Side-chain changes in a minibinder for a Rhizobium radiobacter protein

The site on this target, a nucleotide-diphospho-sugar transferase domain-containing protein from Rhizobium radiobacter, mixes aromatic rings, prolines and small nonpolar side chains with scattered polar groups. A binder has to cover the greasy surface without stranding those groups away from water. All structures and binding effects here are computed, not measured.

Target sequence: MLWLDTDAVVHDLSVPVTRFFVGEEVFIYASDNPYWRSPFNAGVFICKGILALELMLEWAALYRPDQWEKHGEQWRCRDARWAGPAYEQGSFVINILPKYSQSVLFKQLPWQVLQSPFPLDNSFTLHFAERFKANIGVYCAAFPQTRLAREE

Starting binder, 70 residues: SSELERAVLAKAYRELVPAVQPIHDRAERGEISLEEAQRQIDEAAAEKAEKYGLEVELLPGGLGAILKIP

Structure prediction before any mutation:
Amino acid sequence: MLWLDTDAVVHDLSVPVTRFFVGEEVFIYASDNPYWRSPFNAGVFICKGILALELMLEWAALYRPDQWEKHGEQWRCRDARWAGPAYEQGSFVINILPKYSQSVLFKQLPWQVLQSPFPLDNSFTLHFAERFKANIGVYCAAFPQTRLAREE
Amino acid sequence: SSELERAVLAKAYRELVPAVQPIHDRAERGEISLEEAQRQIDEAAAEKAEKYGLEVELLPGGLGAILKIP
């Protein structure tokens, strides 16, 4: 299974997702943009099998509804720390990743492979996080991936 | 028209992509700092913006750039 946030895209359509599983891996992720110094970004990850499902359920169980308040039509976290413990990414980094980061079941890829906001030679997916969402339309016009795949 | 504007943006973006790659390579090898990589990316984006009559949005710490219609 390939997970993509709404601001993420597959850049290299020639790569099958199964290519990333070369051993016992069940969960494949990447670090964040190096300026943000996170070992994990929740925008893109790749997983398989029942162990990945159990991991996803463990992660979902970390949700703290008492940490979230509705302001008009938007939800805001009481703990305003960027990617903090109440956020999905922070909860994973704090509570899940330390249990499994040394396991052969987990594999960390370079951030450029999954999380770059800009196409690089080794990018499989792009993640147009934050203000980079403004580039999605321009990217799609510059890289008409469905058309390029057909022309091969 | 908006079709022409999209084509100009797309062309500038396609040219910016290969210009940015060597900057990332140098940063990955530790030859330049992340701050210097961002400065060089900003400069490459500004050059494409000038060439095509576009605006650039500078994004400190993003390791990329946004090109916009004026």
């Amino acid at each position: 299974m390939l997970w993509l946030d709404t601001d993420a895209v597959v850049h290299d359509l020639s790569v099958p997702v199964t290519r990333f599983f070369v051993g016992e891996e069940v969960f494949i992720y990447a670090s964040d943009n190096p300026y943000w110094r996170s070992p994990f970004n929740a925008g893109v990850f790749i997983c398989k099998g029942i162990l990945a499902l159990e991991l996803m359920l463990e992660w979902a169980a970390l949700y703290r509804p008492d940490q979230w308040e509705k302001h008009g039509e938007q939800w805001r976290c009481r703990d305003a720390r960027w990617a903090g413990p109440a956020y999905e990414q922070g909860s994973f980094v704090i509570n899940i990743l330390p249990k499994y980061s040394q396991s052969v079941l987990f594999k960390q890829l370079p951030w450029q492979v999954l999380q770059s906001p800009f196409p690089l030679d080794n990018s499989f997916t792009l993640h147009f996080a934050e203000r980079f969402k403004a580039n999605i339309g321009v990217y799609c016009a510059a890289f008409p991936q469905t058309r390029l795949a057909r022309e091969e | 028209s908006s079709e022409l504007e999209r084509a100009v943006l797309a062309k500038a973006y396609r040219e910016l992509v290969p210009a940015v790659q060597p900057i990332h390579d140098r940063a990955e090898r530790g030859e330049i700092s992340l701050e210097e990589a961002q400065r060089q990316i900003d400069e490459a984006a500004a050059e494409k913006a000038e060439k095509y009559g576009l605006e650039v949005e500078l994004l400190p710490g993003g390791l990329g750039a946004i090109l916009k219609i004026p």

The binder meets the site with two helices, two strands and the loop between the strands. Each candidate changes the best design so far and is compared with it.

1. L16→A + E57→K + L63→I. Computed binding goes down sharply, and no reliable complex emerges. Originally, L16 in helix 1 rests on target F118, E57 in strand 1 forms a salt bridge with target R131, and loop residue L63 touches target P34, Y35 and W111. Lost nonpolar surface, charge repulsion and altered branching could each contribute.

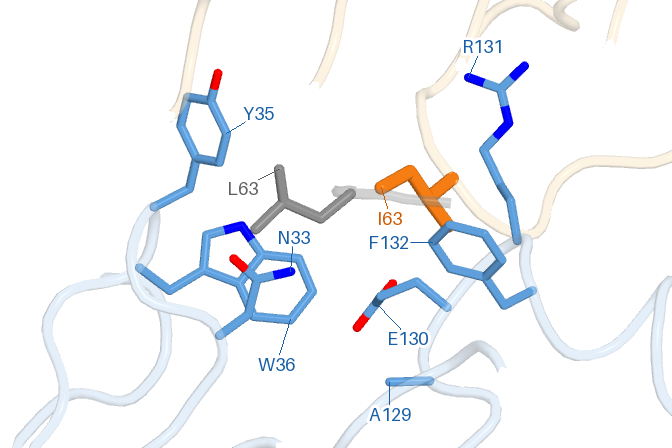
L63→I laid onto the earlier pose near target Y35, W36 and F132, with the old side chain gray, the new one orange and target residues blue. In every panel, a dashed line is a polar contact in that particular model; the description keeps to bonds found in a majority of the models.

2. A10→P + I66→K. This candidate is predicted to bind more weakly. Proline keeps alanine's contacts with target A141 and A142, though it may strain helix 1. In strand 2, lysine retains target A134 and N135 but loses R131 and F132, and the binder's E57 salt bridge disappears. A positive charge plausibly fits badly beside arginine.

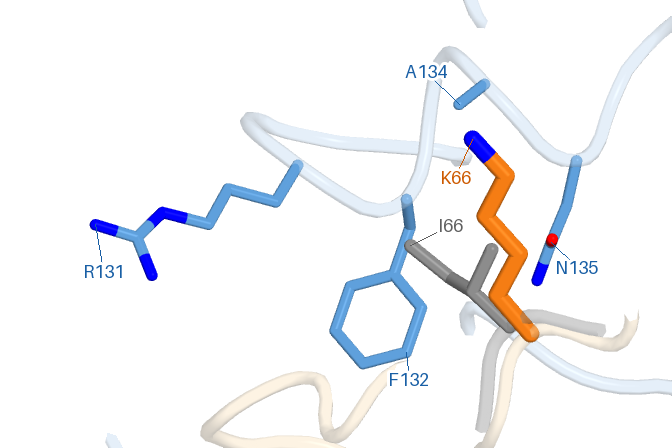
I66→K with target R131, F132, A134 and N135.

3. Y13→N + E35→F. A much weaker binder is expected, with no dependable placement. Y13 in helix 1 spans target F118, P119, V138, Y139, A142 and F143, a patch that small, polar asparagine probably cannot cover. E35 in helix 2 bonds to target Y35 through its backbone, so its replacement is harder to interpret.

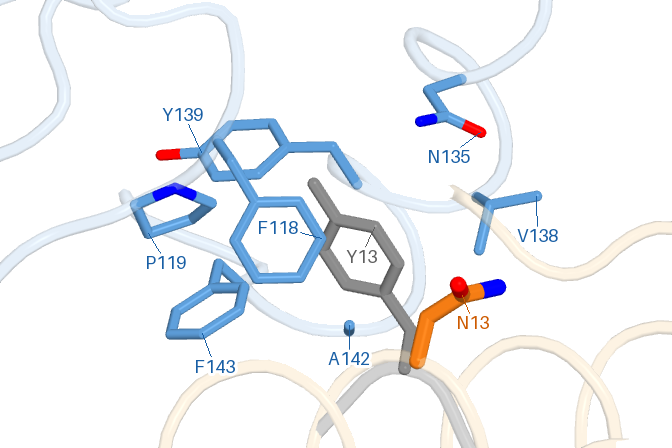
Y13→N laid onto the earlier pose among target F118, P119, Y139 and F143.

4. A10→Y + G62→I + A65→Y. Computed binding falls steeply, leaving the pose uncertain. Binder A10 sits against target A141 and A142, while the loop backbone at G62 and A65 hydrogen-bonds to target N33 and N135, respectively. Bulky replacements may obstruct these close approaches.

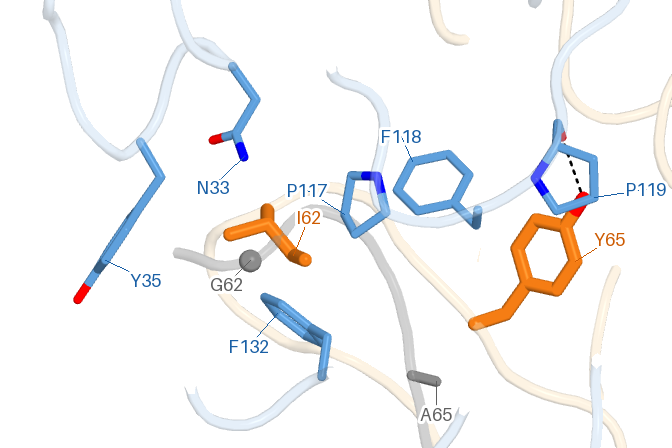
G62→I and A65→Y near target N33, Y35, F118 and F132.

5. R14→P + L16→I. The pair is predicted to bind far more weakly and yields no trustworthy complex. In helix 1, R14 originally touches target A142 and L16 touches F118. Proline lacks a backbone NH and could disrupt this long contact helix.

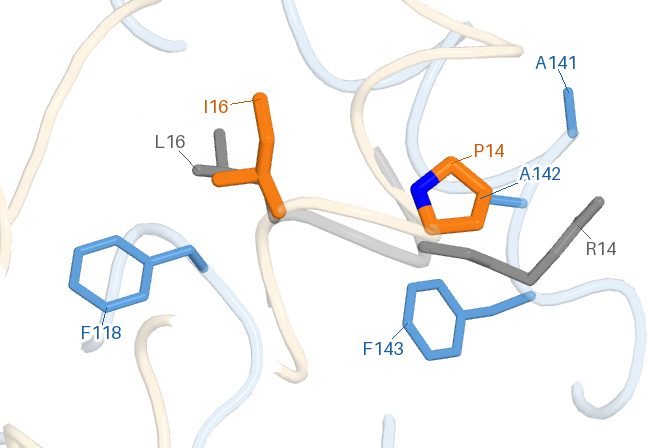
R14→P and L16→I near target F118, A142 and F143.

6. A10→L + Q38→W + A65→Y. Computed binding drops heavily, without a settled pose. Q38 in helix 2 only grazes target Y35 beforehand. As in candidate 4, the binder's alanines facing target A141, A142 and N135 both grow, so crowding is a possible cause.

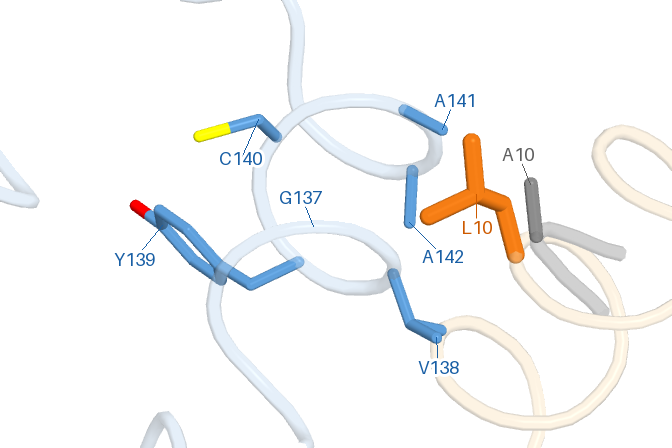
A10→L laid onto the earlier pose beside target V138, A141 and A142.

7. L16→P + L63→S + A65→L. This is expected to be a far weaker binder, and its placement is unresolved. Proline may kink helix 1 over target F118, serine removes the loop's nonpolar cover for target P34, Y35 and W111, and leucine adds bulk by the backbone bond to target N135.

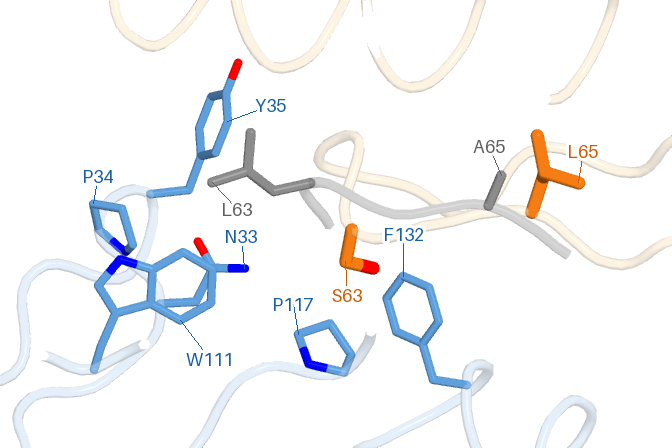
L63→S and A65→L laid onto the earlier pose near target Y35, W111 and F132.

8. P18→A. Computed binding goes up. Neither residue makes steady target contact, but alanine restores a backbone hydrogen-bond donor within helix 1, which probably regularizes it. Binder R14 now reaches target F143, and H24 touches and hydrogen-bonds to target Q112. Binder L9 loosens from V138, and the backbone bonds from binder E35 and G62 lapse. This becomes the best design so far.

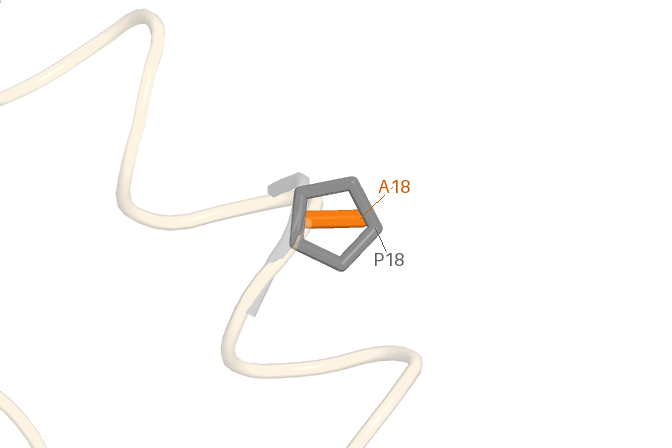
P18→A, with no target residue close enough to be drawn.

9. V17→F + L63→I. Predicted binding is much weaker, and no convincing pose remains. V17 in helix 1 fits against target F118, P119 and F143, where a ring may be too large. Isoleucine also reshapes the loop side chain that meets target W111, so the causes cannot be separated.

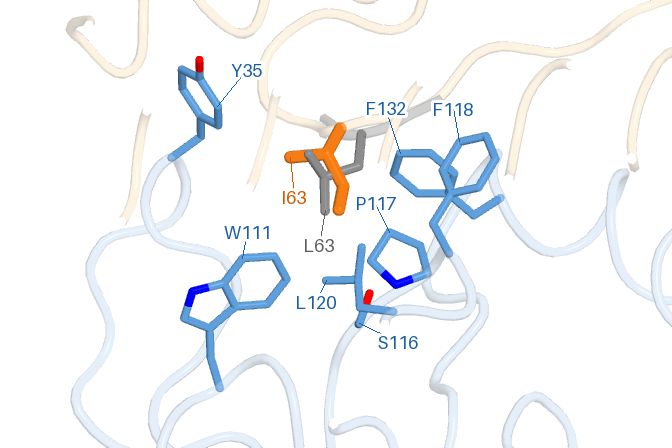
L63→I near target Y35, W111, P117 and F118.

10. L63→R. This single change sends computed binding far down, with no reliable complex. The loop's leucine had lain against target W111. Arginine's length and charge appear poorly suited to this largely aromatic neighborhood.

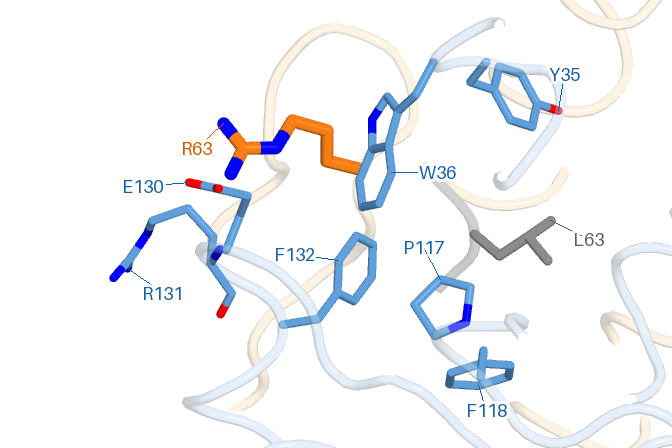
L63→R laid onto the earlier pose near target Y35, W36, R131 and F132.

11. L16→I + A37→R + A65→T. The candidate is expected to be a weaker binder. Isoleucine still meets target F118, threonine keeps the backbone bond to target N135, and position 37 in helix 2 trades a glancing contact with target Y35 for one with W111. These contacts do not explain the decline. The surviving pose does suggest that proline was the greater problem in candidate 5.

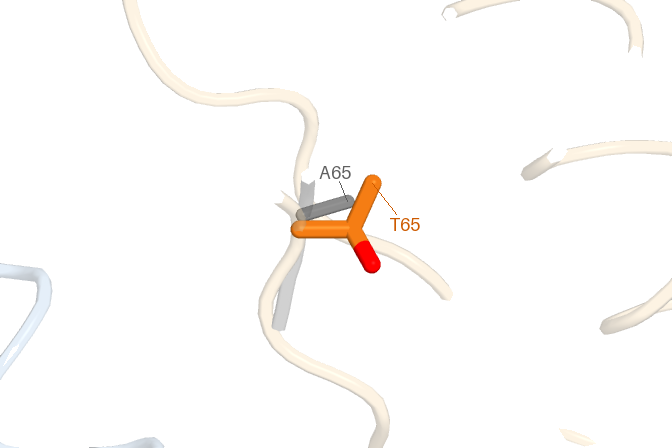
A65→T, with no target residue close enough to be drawn.

12. L9→H + K68→R. The pair is predicted to bind more tightly. In helix 1, histidine settles against target V138, which leucine had only brushed. In strand 2, arginine grazes target A134, where lysine had no steady contact. Either may help, although binder Y13 loses target P119 and H24 loses its hydrogen bond to Q112. Both changes are carried forward.

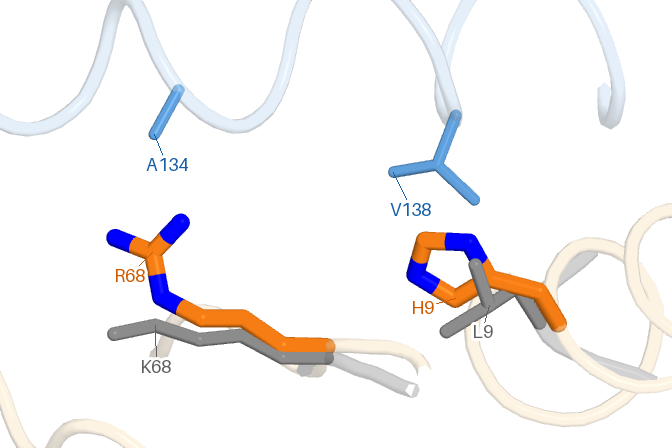
L9→H and K68→R with target A134 and V138.

13. Q21→K + H24→Y + L63→V. Computed binding goes down. In helix 1, lysine stays on target L120 but swaps glutamine's bond to the D121 backbone for a salt bridge with that residue. Tyrosine keeps target W111 and L120, leaves Q112 and hydrogen-bonds to Y35. The loop's valine adds target Y35 and P117 to W111. The new contacts do not account for the loss, though an exposed salt bridge may be worth little.

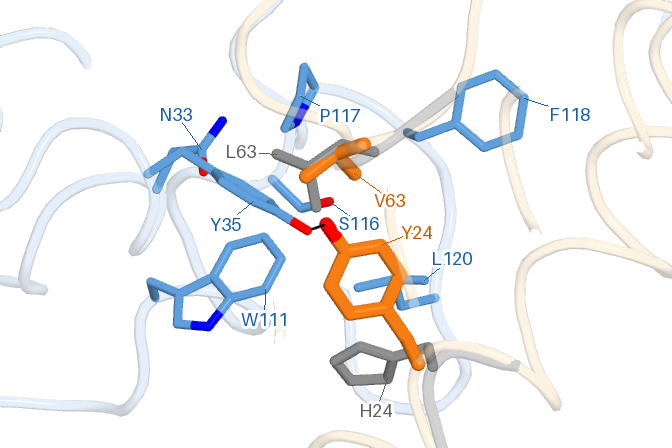
L63→V and H24→Y near target Y35, W111, P117 and L120.

14. R14→K + E28→D + L59→V. A stronger binder is expected. In helix 1, lysine loosens contact with target A142 and F143, and aspartate preserves the hydrogen bond to Q112. The loop's valine keeps target F132 but leaves R131. Binder Y13 regains P119, and the backbone at binder E35 and G61 bonds to target Y35 and N33, respectively, while Y13 leaves A142 and H24 leaves Q112. Smaller side chains may let the binder seat better. All three changes are kept.

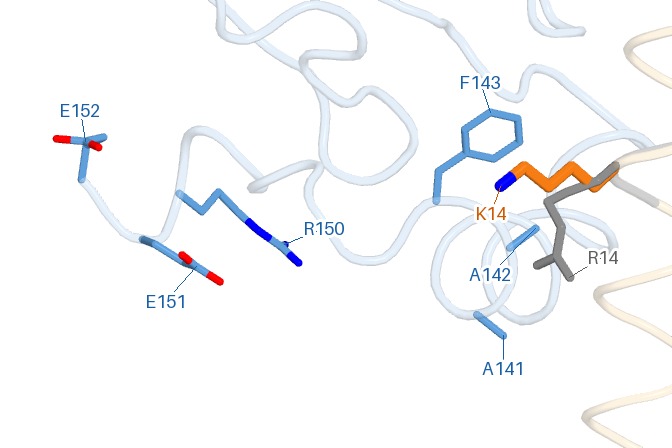
R14→K near target A141, A142 and F143.

15. L67→N. Computed binding goes down by a large margin. This strand 2 leucine scarcely reaches target N135, and asparagine makes no steady contact. Yet binder E57 loses its salt bridge, Y13 loses target P119 and L63 loses target N33, while H24 regains Q112. The leucine probably supports the fold that positions these residues.

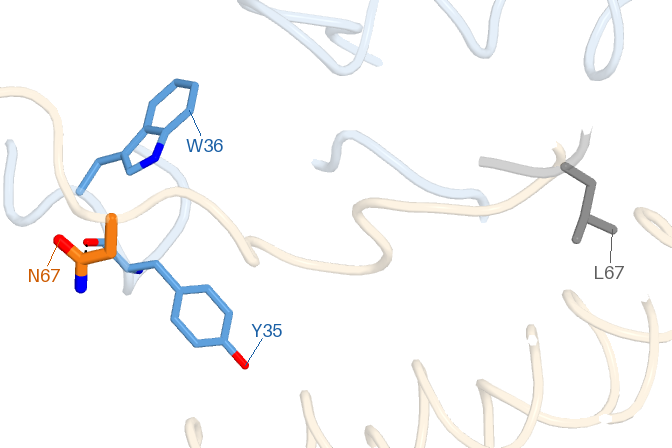
L67→N, with the old binder laid onto the new pose, near target Y35 and W36.

16. Y13→L + Q21→Y + V59→M. This candidate is predicted to bind much more weakly. Leucine holds target F118, V138 and Y139 but gives up P119, N135 and F143. Tyrosine at 21 adds target P119 but loses the D121 backbone bond, and methionine regains target R131. Binder L34 and E35 also release target Y35. The added nonpolar contact apparently cannot offset these losses.

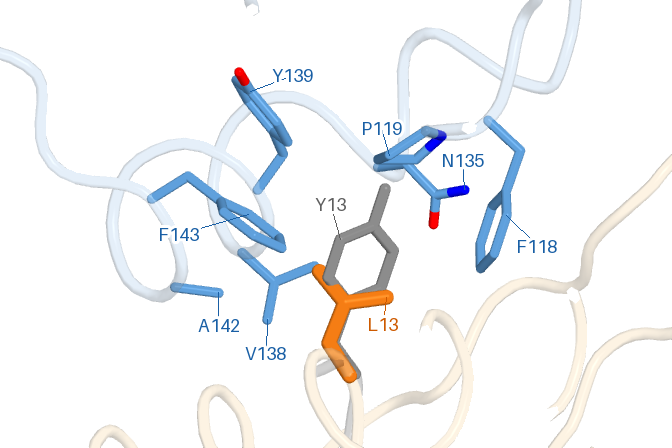
Y13→L among target F118, P119, V138, Y139 and F143.

17. Y13→H + Q21→N. Computed binding declines greatly, and the binder shifts. Histidine keeps target F118, P119 and F143 and bonds to the P119 backbone, but abandons N135, V138 and Y139. The shorter asparagine only skims target L120 and D121. Binder H9 slides from V138 to A142 and F143, displacing A10's contacts. Both replacements seem too short to hold helix 1 in register.

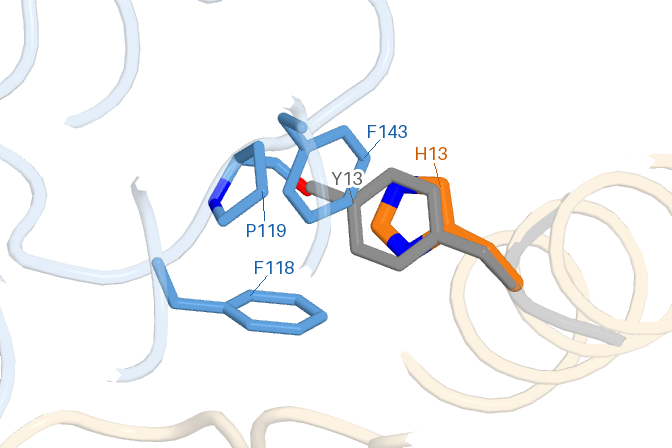
Y13→H, with the old binder laid onto the new pose, beside target F118, P119 and F143.

The best design overall is candidate 14, carrying L9→H + R14→K + P18→A + E28→D + L59→V + K68→R. It is predicted to bind far more tightly than the start, with a confidently modelled interface.

Final sequence: SSELERAVHAKAYKELVAAVQPIHDRADRGEISLEEAQRQIDEAAAEKAEKYGLEVELVPGGLGAILRIP

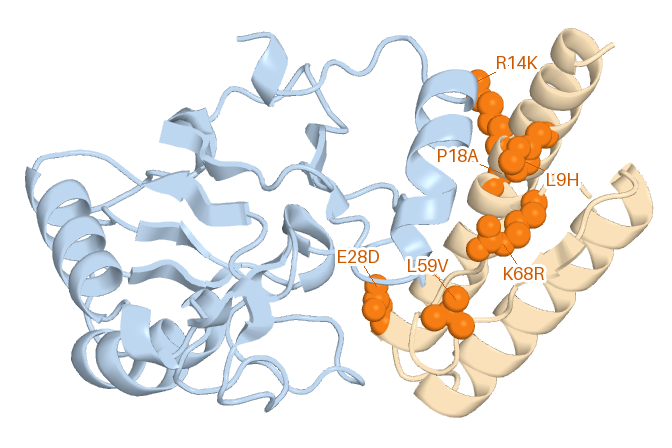
The final complex, with the target pale blue, the binder pale orange and side chains that differ from the start as orange spheres.

The predictions favor a proline-free stretch of helix across the target's nonpolar patch. Binder Y13 supplies a large ring between target F118, Y139 and F143, while L16, V17 and V20 cover F118 with aliphatic side chains. H9 meets target V138, and a small A10 fits against A141 and A142. Further along, Q21 reaches the target's D121 backbone, H24 covers W111 and L120, and D28 bonds to Q112.

Elsewhere, the predictions favor nonpolar binder residues: L34 at target P34 and Y35, L63 at Y35 and W111, V59 and I66 at F132, and L67 as likely structural support. Acidic E57 pairs with target R131, and small G61 and A65 offer backbone bonds to target N33 and N135. The clearest things to avoid are proline at binder position 18, arginine at 63 and asparagine at 67, each tested alone. Shrinking Y13, enlarging A10 or A65, and placing lysine near target R131 also look unfavorable, though that evidence comes only from combined changes.